Biochemist: The target is the bacterial protein NS2: MNRQMLIRQMAERQQISKAQAKVQLQHILASLTQALSEGEKVYLPQFGTFELRYHLPRNGRNPQTGEPLEIAGSNQPSFKASPSLKQALQPE

The starting design is an 82-residue minibinder: MSEEKRRELRRRLREIIEEFLQDMMLYMFMIEEIREKLKKAEEGDEEVKREARAEIRSIYMEAFAEAERFIERVNKALEEAS

Backbone model:
Amino acid sequence: MNRQMLIRQMAERQQISKAQAKVQLQHILASLTQALSEGEKVYLPQFGTFELRYHLPRNGRNPQTGEPLEIAGSNQPSFKASPSLKQALQPE
Amino acid sequence: MSEEKRRELRRRLREIIEEFLQDMMLYMFMIEEIREKLKKAEEGDEEVKREARAEIRSIYMEAFAEAERFIERVNKALEEAS
């Protein structure tokens, strides 16, 4: 299934035009993308909860000497799988 | 890291995240559609139901693989910028 099929499904289910569904999809994706990029949790029904906690590398100062130092970034992505996903991944 | 590189990295991360979320939404719609077919299936048609459940499981496996690739893409983008 591709983006055009998703737009068609949304338009049919909500009884709106494809152009309106495309704008709606863009807004939904932008909102969820912004939330996830800011470190907020995003819940995807059937799959689980996603969270990206990261800090970009930056420059700082040694508080004892005042000398410049580079503060390393960090990345702590996490995914908490839903029960449905966990069940689907188990061997038959 | 320069302000230009930070802005470019932020743009790339947003693209990676958006592509991932769009794919996951597509998977959710596919699973939902198959589940609606299961609700309408007649009692006693066990082969049709088994095939539908297997299809749902296959979609779940694809979604999980996509999630793993997403984490790798995010990590790689961050490493390249550091």

Where do they meet?

Structural biologist: Two binder helices cover a largely hydrophobic site. The first runs past target Leu6, Ile28, Leu29 and Leu44, the second past target Phe79, Leu85 and Leu89, and both touch target Phe47 and Phe50. All structures and binding effects here are model predictions, so experiments might disagree. Each step makes substitutions in the template, the best binder so far, which carries on unless replaced.

Biochemist: Is Phe64→Tyr + Ala67→Arg a predicted upgrade over the template?

Structural biologist: No, a large downgrade, with no reliable pose. In the template, Phe64 nestles among target Phe79, Leu85 and Leu89, and Ala67 meets target Phe50. A hydroxyl and a bulky charge probably suit these oily spots poorly.

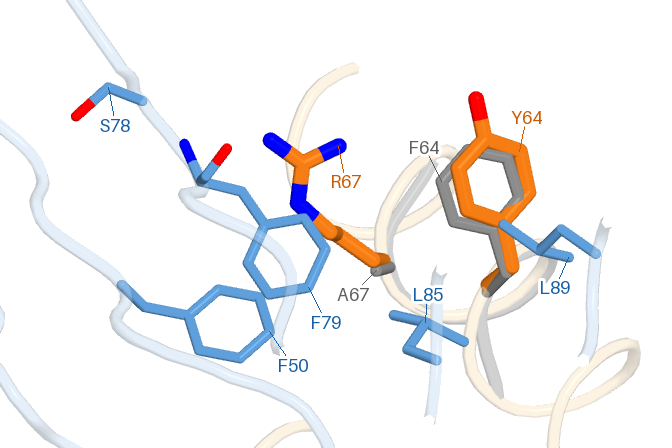
Phe64→Tyr + Ala67→Arg laid onto the template's pose near target Phe50, Phe79 and Leu85, with old side chains gray, new ones orange and target residues blue. Throughout, dashed lines are the polar contacts of just the one model drawn; the text goes by what most predictions agree on, which may be fewer bonds.

Biochemist: Could Tyr60→Trp + Asn75→Ser weaken the interaction?

Structural biologist: Yes, it likely weakens it greatly, and the binder's placement becomes uncertain. Tyr60 hydrogen-bonds to target Gln46 and lies against target Phe47 and Leu85, while binder Asn75 bonds to the target's Asn75. Tryptophan lacks the hydroxyl, and serine may fall short.

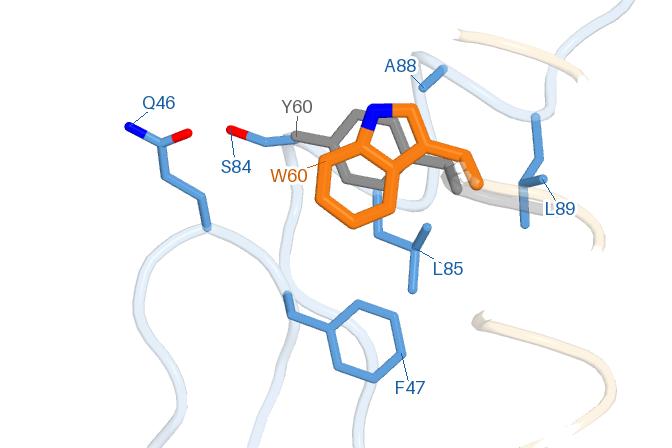
Tyr60→Trp near target Gln46, Phe47 and Leu85.

Biochemist: Does Gln22→His + Phe64→Leu strengthen the binder's hold?

Structural biologist: No, predicted binding gets much weaker, without a dependable pose. Gln22 hydrogen-bonds to target Arg3 and touches target Leu29. Histidine may fit badly there, or leucine may underfill Phe64's pocket.

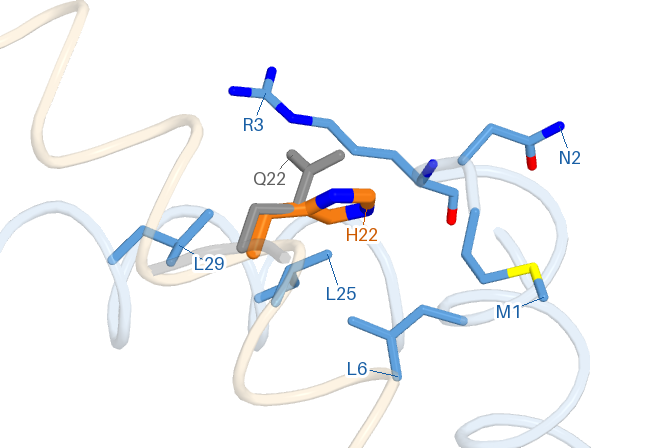
Gln22→His near target Arg3 and Leu29.

Biochemist: With Gln22→Ser + Tyr27→Lys + Glu55→Lys, does the binder hold on any differently?

Structural biologist: Yes, it is predicted to lose hold, and its position is unclear. Serine may not reach target Arg3, and lysine removes Tyr27's ring from target Phe47. Glu55 has no lasting contact to lose.

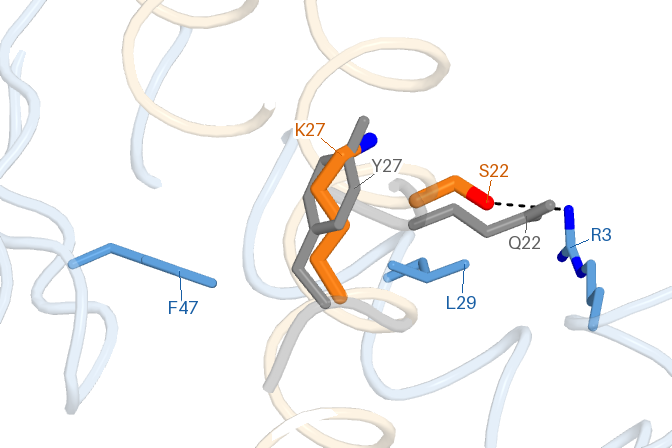
Gln22→Ser + Tyr27→Lys near target Arg3, Leu29 and Phe47.

Biochemist: Is Met24→Gln + Phe29→Tyr an upgrade?

Structural biologist: No, a steep predicted downgrade, with no trustworthy pose. Met24 rests on target Leu44 and Phe47, and Phe29 on target Leu6, Met10 and Arg13. Both substitutions add polar groups, which may be costly to bury.

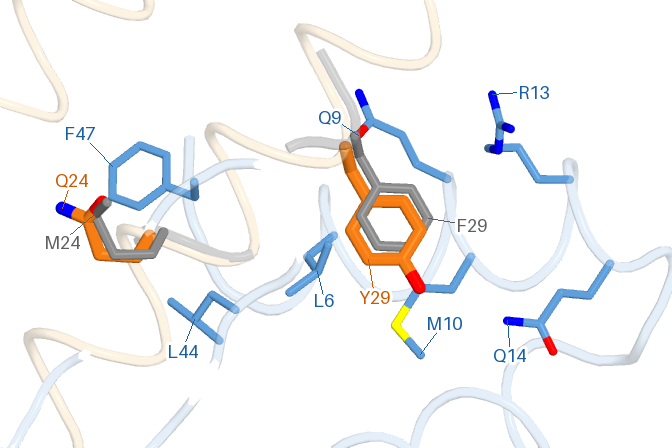
Met24→Gln + Phe29→Tyr near target Leu6, Met10, Leu44 and Phe47.

Biochemist: Could Arg6→Met + Met25→Ala + Arg35→Leu weaken binding?

Structural biologist: Yes, a severe loss is expected, and no clear pose emerges. Alanine probably leaves a gap where Met25 meets target Leu25 and Ile28. The other new side chains cannot replace the arginines' hydrogen bonds to the target's Pro57 backbone and Gln46.

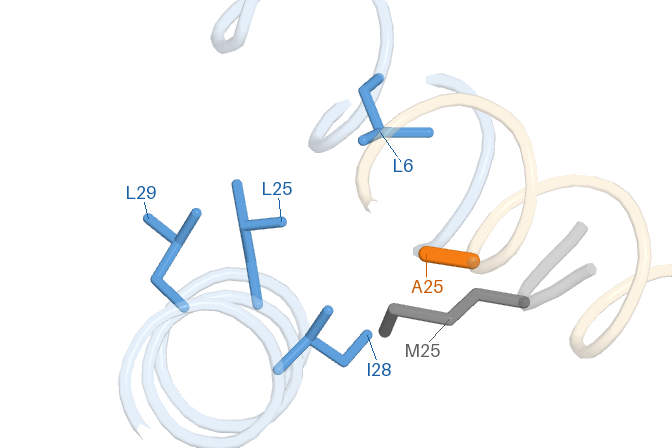
Met25→Ala near target Leu25 and Ile28.

Biochemist: Does Met24→Arg + Leu26→Ile + Arg35→Lys tighten the hold?

Structural biologist: No, modelled binding is far weaker and the pose unresolved. I suspect the charge placed against target Leu44 and Phe47, although Leu26's fit against target Met1 and Leu6, or Arg35's bond to target Gln46, could also suffer.

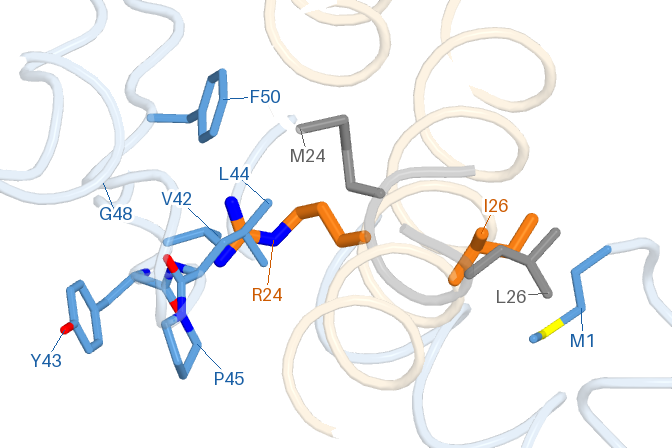
Met24→Arg + Leu26→Ile laid onto the template's pose near target Met1, Leu44 and Phe50.

Biochemist: If we swap in Met25→Phe + Asn75→Arg, does the hold change?

Structural biologist: Yes, it is predicted to hold on far better, and this becomes the template. Met25 touched target Leu25 and Ile28; Phe25 meets target Ile28 and Leu32, plausibly filling that hydrophobic patch better. Arg75 keeps a hydrogen bond to target Asn75, now through backbone. Binder Met61, Ala67 and Phe70 also gain packing, so the credit cannot be divided.

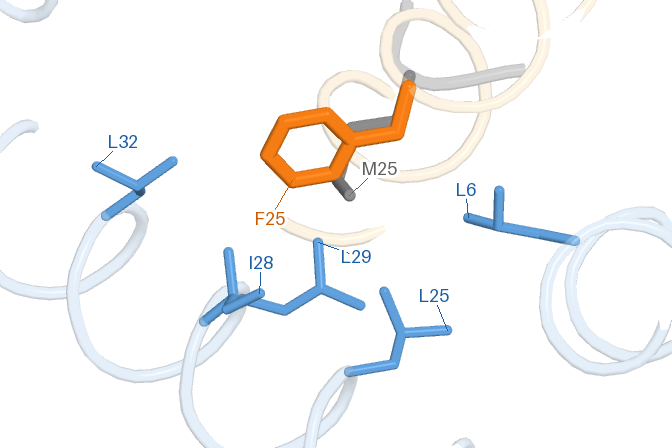
Met25→Phe near target Leu25, Ile28 and Leu32.

Biochemist: Is Phe20→Leu + Asp23→Gln an upgrade over that template?

Structural biologist: Yes, a predicted upgrade, and both are carried forward. Leu20 keeps Phe20's contact with target Phe50, so a ring seems unnecessary. Gln23 grazes target Met1, where Asp23 had no steady partner, and binder Leu26 picks up target Met5. These small shifts don't clearly explain the gain.

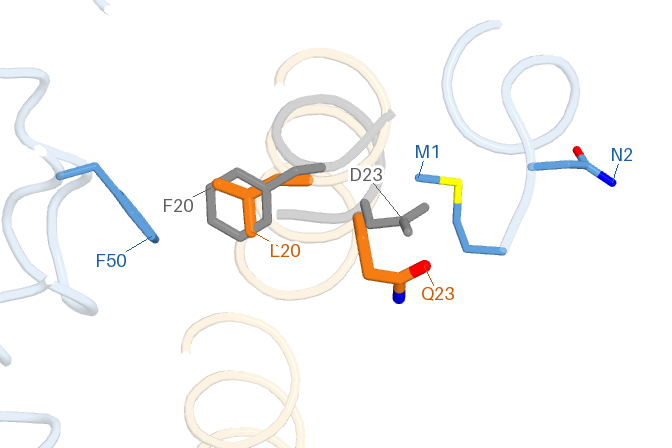
Phe20→Leu + Asp23→Gln near target Met1, Asn2 and Phe50.

Biochemist: Could Gln22→Ile + Phe29→Met + Leu78→Tyr weaken the interaction?

Structural biologist: Unlikely; it should strengthen it, and all three enter the template. Ile22 gives up the hydrogen bond to target Arg3 but adds packing against target Asn2 and Leu6. Met29 keeps target Gln9 and Met10, trading target Leu6 for Arg13. Tyr78 leaves target Tyr54 and hydrogen-bonds to the backbone of target Gly73 and Ser74. Together these apparently outweigh contacts lost by binder Arg14 and Ile17.

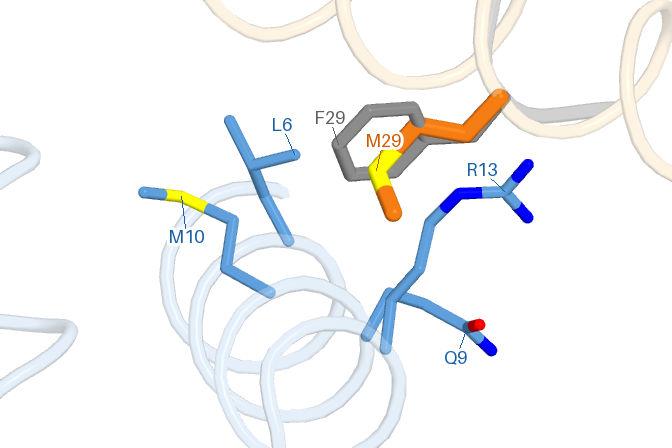
Phe29→Met near target Leu6, Gln9, Met10 and Arg13.

Biochemist: Does Leu21→Phe + Arg35→Trp + Tyr60→Leu strengthen binding?

Structural biologist: No, predicted binding falls sharply, with no convincing pose. Phenylalanine may crowd Leu21's space among target Leu29, Leu32 and Leu44. Replacing Arg35 and Tyr60 also removes both side chains that hydrogen-bond to target Gln46.

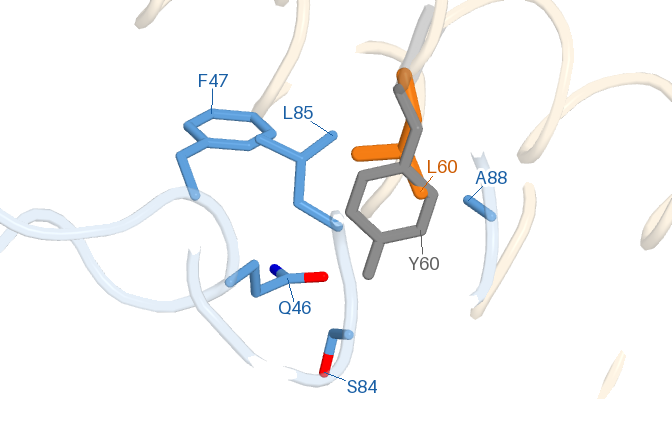
Tyr60→Leu laid onto the template's pose near target Gln46, Phe47 and Leu85.

Biochemist: With Arg35→Lys + Glu46→Lys, is the hold any different?

Structural biologist: Not really; it is predicted to be about the same, so the template stays. Lys35 only brushes target Gln46, suggesting that arginine's hydrogen bond is dispensable. Binder position 46 has no steady contact with either charge.

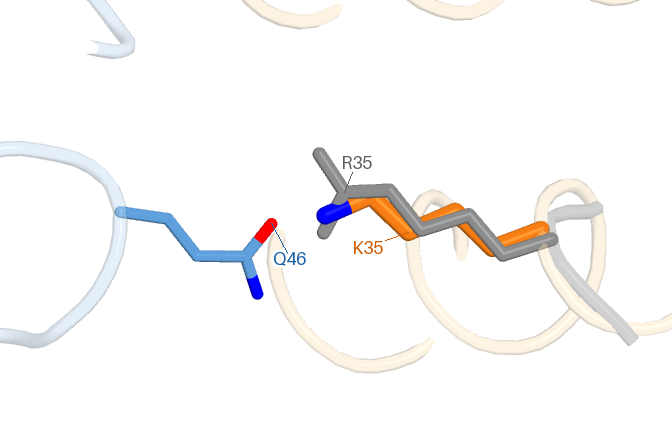
Arg35→Lys beside target Gln46.

Biochemist: Is Gln23→Tyr + Arg35→His + Arg57→Gln an upgrade?

Structural biologist: No, a large predicted downgrade. Tyr23 keeps the hydrogen bond Gln23 now makes to target Asn2, and Gln57 still bonds to the target's Ala88 backbone, while His35 only skims target Gln46. That explains little, but farther away binder Arg6 and Leu9 let go of target Leu56, which may matter more.

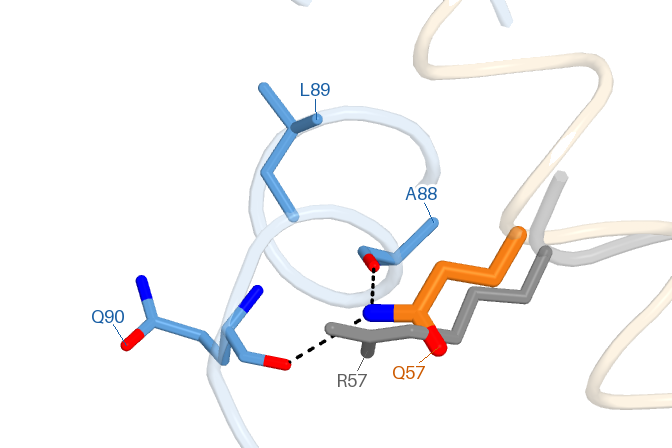
Arg57→Gln near target Ala88, Leu89 and Gln90.

Biochemist: Could Leu20→Phe + Phe25→Met weaken the interaction?

Structural biologist: Yes, it likely weakens it greatly. Phe20 adds target Leu44 to its contacts, but Met25 loses target Leu25, which the template's Phe25 touches along with target Leu6 and Ile28. Binder Arg6, Val74 and Arg75 shed contacts too. Both substitutions restore starting residues, supporting the newer pair without separating them.

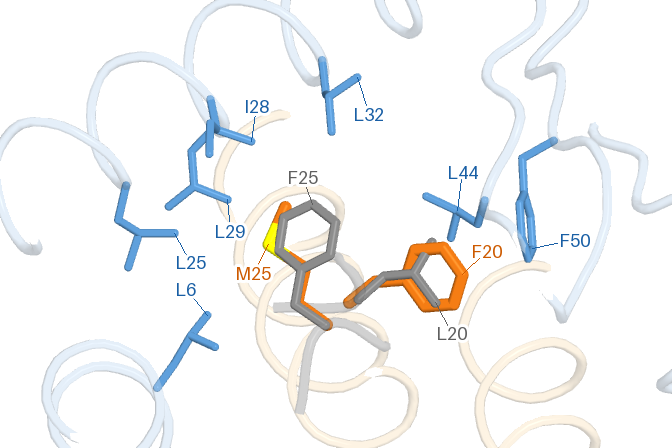
Leu20→Phe + Phe25→Met near target Leu25, Ile28, Leu44 and Phe50.

Biochemist: Does Met24→Pro + Glu32→Gly strengthen the hold?

Structural biologist: No, computed binding is much weaker, with no settled pose. Proline and glycine both tend to destabilize helices. They also remove Met24's side chain from target Leu44 and Phe47, and Glu32's salt bridge to target Arg13.

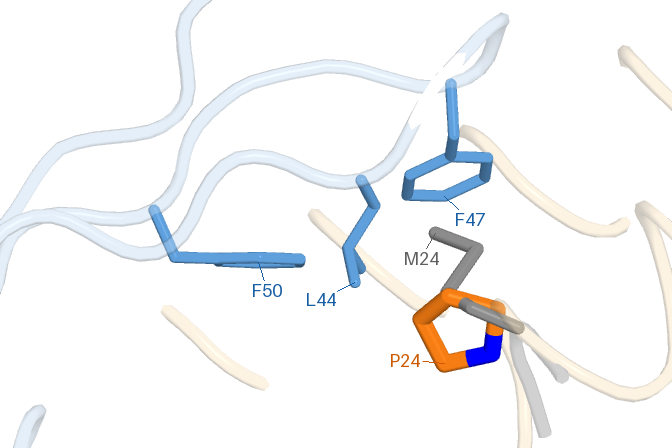
Met24→Pro near target Leu44, Phe47 and Phe50.

Biochemist: If we swap in Met28→Gln + Glu32→Asp, does the binder hold differently?

Structural biologist: Not really; the prediction is much as before, and the template stands. Gln28 keeps target Phe47, exchanging target Leu44 and Pro45 for Gln46. The shorter Asp32 loses the salt bridge to target Arg13, so that link appears optional.

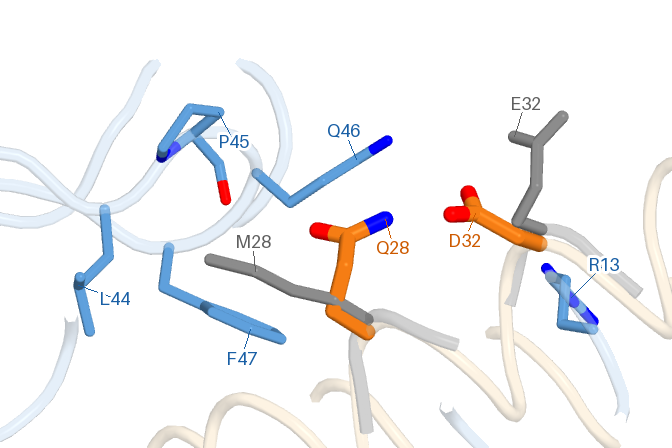
Met28→Gln + Glu32→Asp near target Arg13, Gln46 and Phe47.

Biochemist: Is Phe25→Met + Arg35→Pro + Arg57→Gln an upgrade?

Structural biologist: No, a major predicted downgrade. Met25 retains only target Leu6, losing target Leu25 and Ile28. Pro35 loses target Gln46 and may distort its helix, while Gln57 keeps the bond to the target's Ala88 backbone.

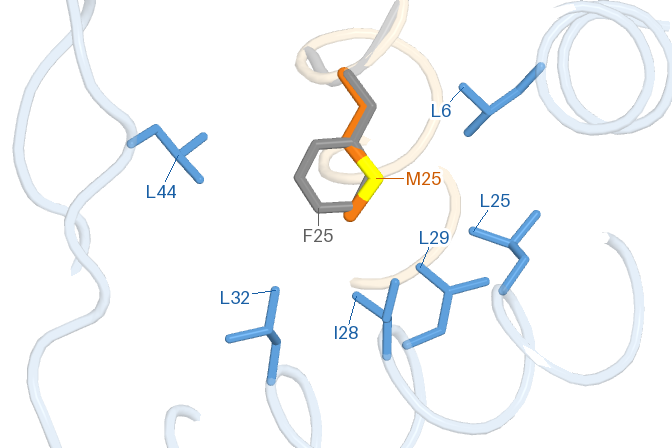
Phe25→Met near target Leu6, Leu25 and Ile28.

Biochemist: Could Ile17→Asn + Glu18→Arg + Phe64→Met weaken binding?

Structural biologist: Yes, a large loss is predicted, and the pose is doubtful. Asparagine makes Ile17's contact with target Thr33 and Leu36 polar. Arginine puts a like charge near target Arg3, which Glu18 only grazes. Methionine may fill the pocket by target Phe79 less well than Phe64.

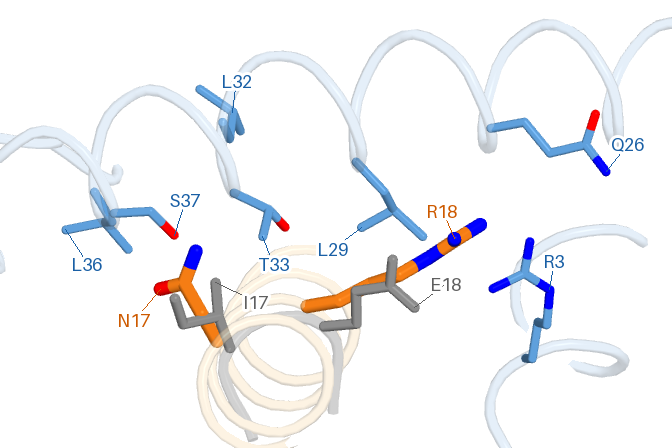
Ile17→Asn + Glu18→Arg laid onto the template's pose near target Arg3, Thr33 and Leu36.

Biochemist: Does Phe25→Tyr + Met28→Tyr + Glu36→Asp strengthen the hold?

Structural biologist: No, predicted binding gets far weaker. Tyr25 loses target Leu25 and Ile28, perhaps because its hydroxyl suits that patch poorly. Tyr28 leaves target Leu44 and Pro45, and binder Arg6 and Leu9 release target Leu56. Asp36 gains a salt bridge to target Arg13, apparently without compensating.

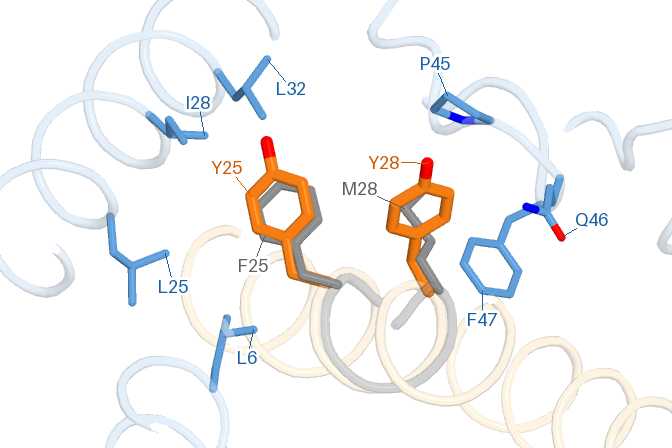
Phe25→Tyr + Met28→Tyr near target Leu25, Ile28 and Phe47.

Biochemist: Which design comes out best overall?

Structural biologist: The template carrying Phe20→Leu + Gln22→Ile + Asp23→Gln + Met25→Phe + Phe29→Met + Asn75→Arg + Leu78→Tyr. It is predicted to bind far better than the start, with a confidently modelled interface.

Its sequence is: MSEEKRRELRRRLREIIEELLIQMFLYMMMIEEIREKLKKAEEGDEEVKREARAEIRSIYMEAFAEAERFIERVRKAYEEAS

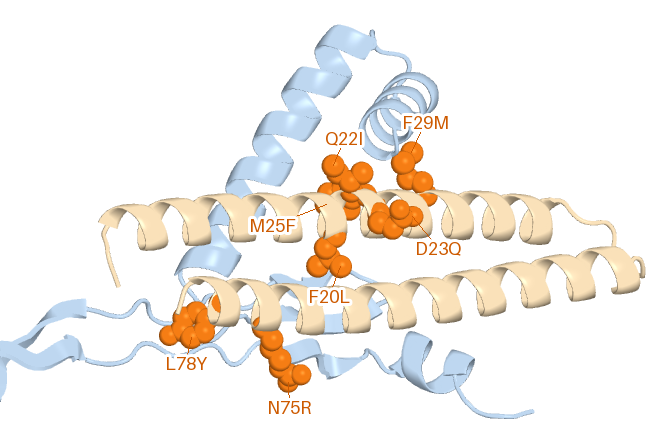
The whole final complex, with the target pale blue, the binder pale orange and side chains that differ from the start as orange spheres.

Biochemist: So what does this target want from a binder?

Structural biologist: The predictions favor closely fitted hydrophobic side chains, though every step combines substitutions, so individual roles are inferred. On the first helix, that means Phe25 against target Leu6, Leu25 and Ile28, Met24 against target Leu44 and Phe47, and aliphatic residues at binder positions 17, 20, 21, 22 and 29. On the second, it means Phe64 among target Phe79, Leu85 and Leu89, plus Tyr60 and Tyr78, which both pack and hydrogen-bond.

The binder's bonds from Glu32 and Arg35 look more negotiable, and its position 28 tolerates glutamine. The predictions argue against polar or charged groups at binder positions 17 and 24, shrinking or hydroxylating Phe25 or Phe64, replacing Tyr60, putting proline or glycine in the first helix, and loosening the contact with target Leu56.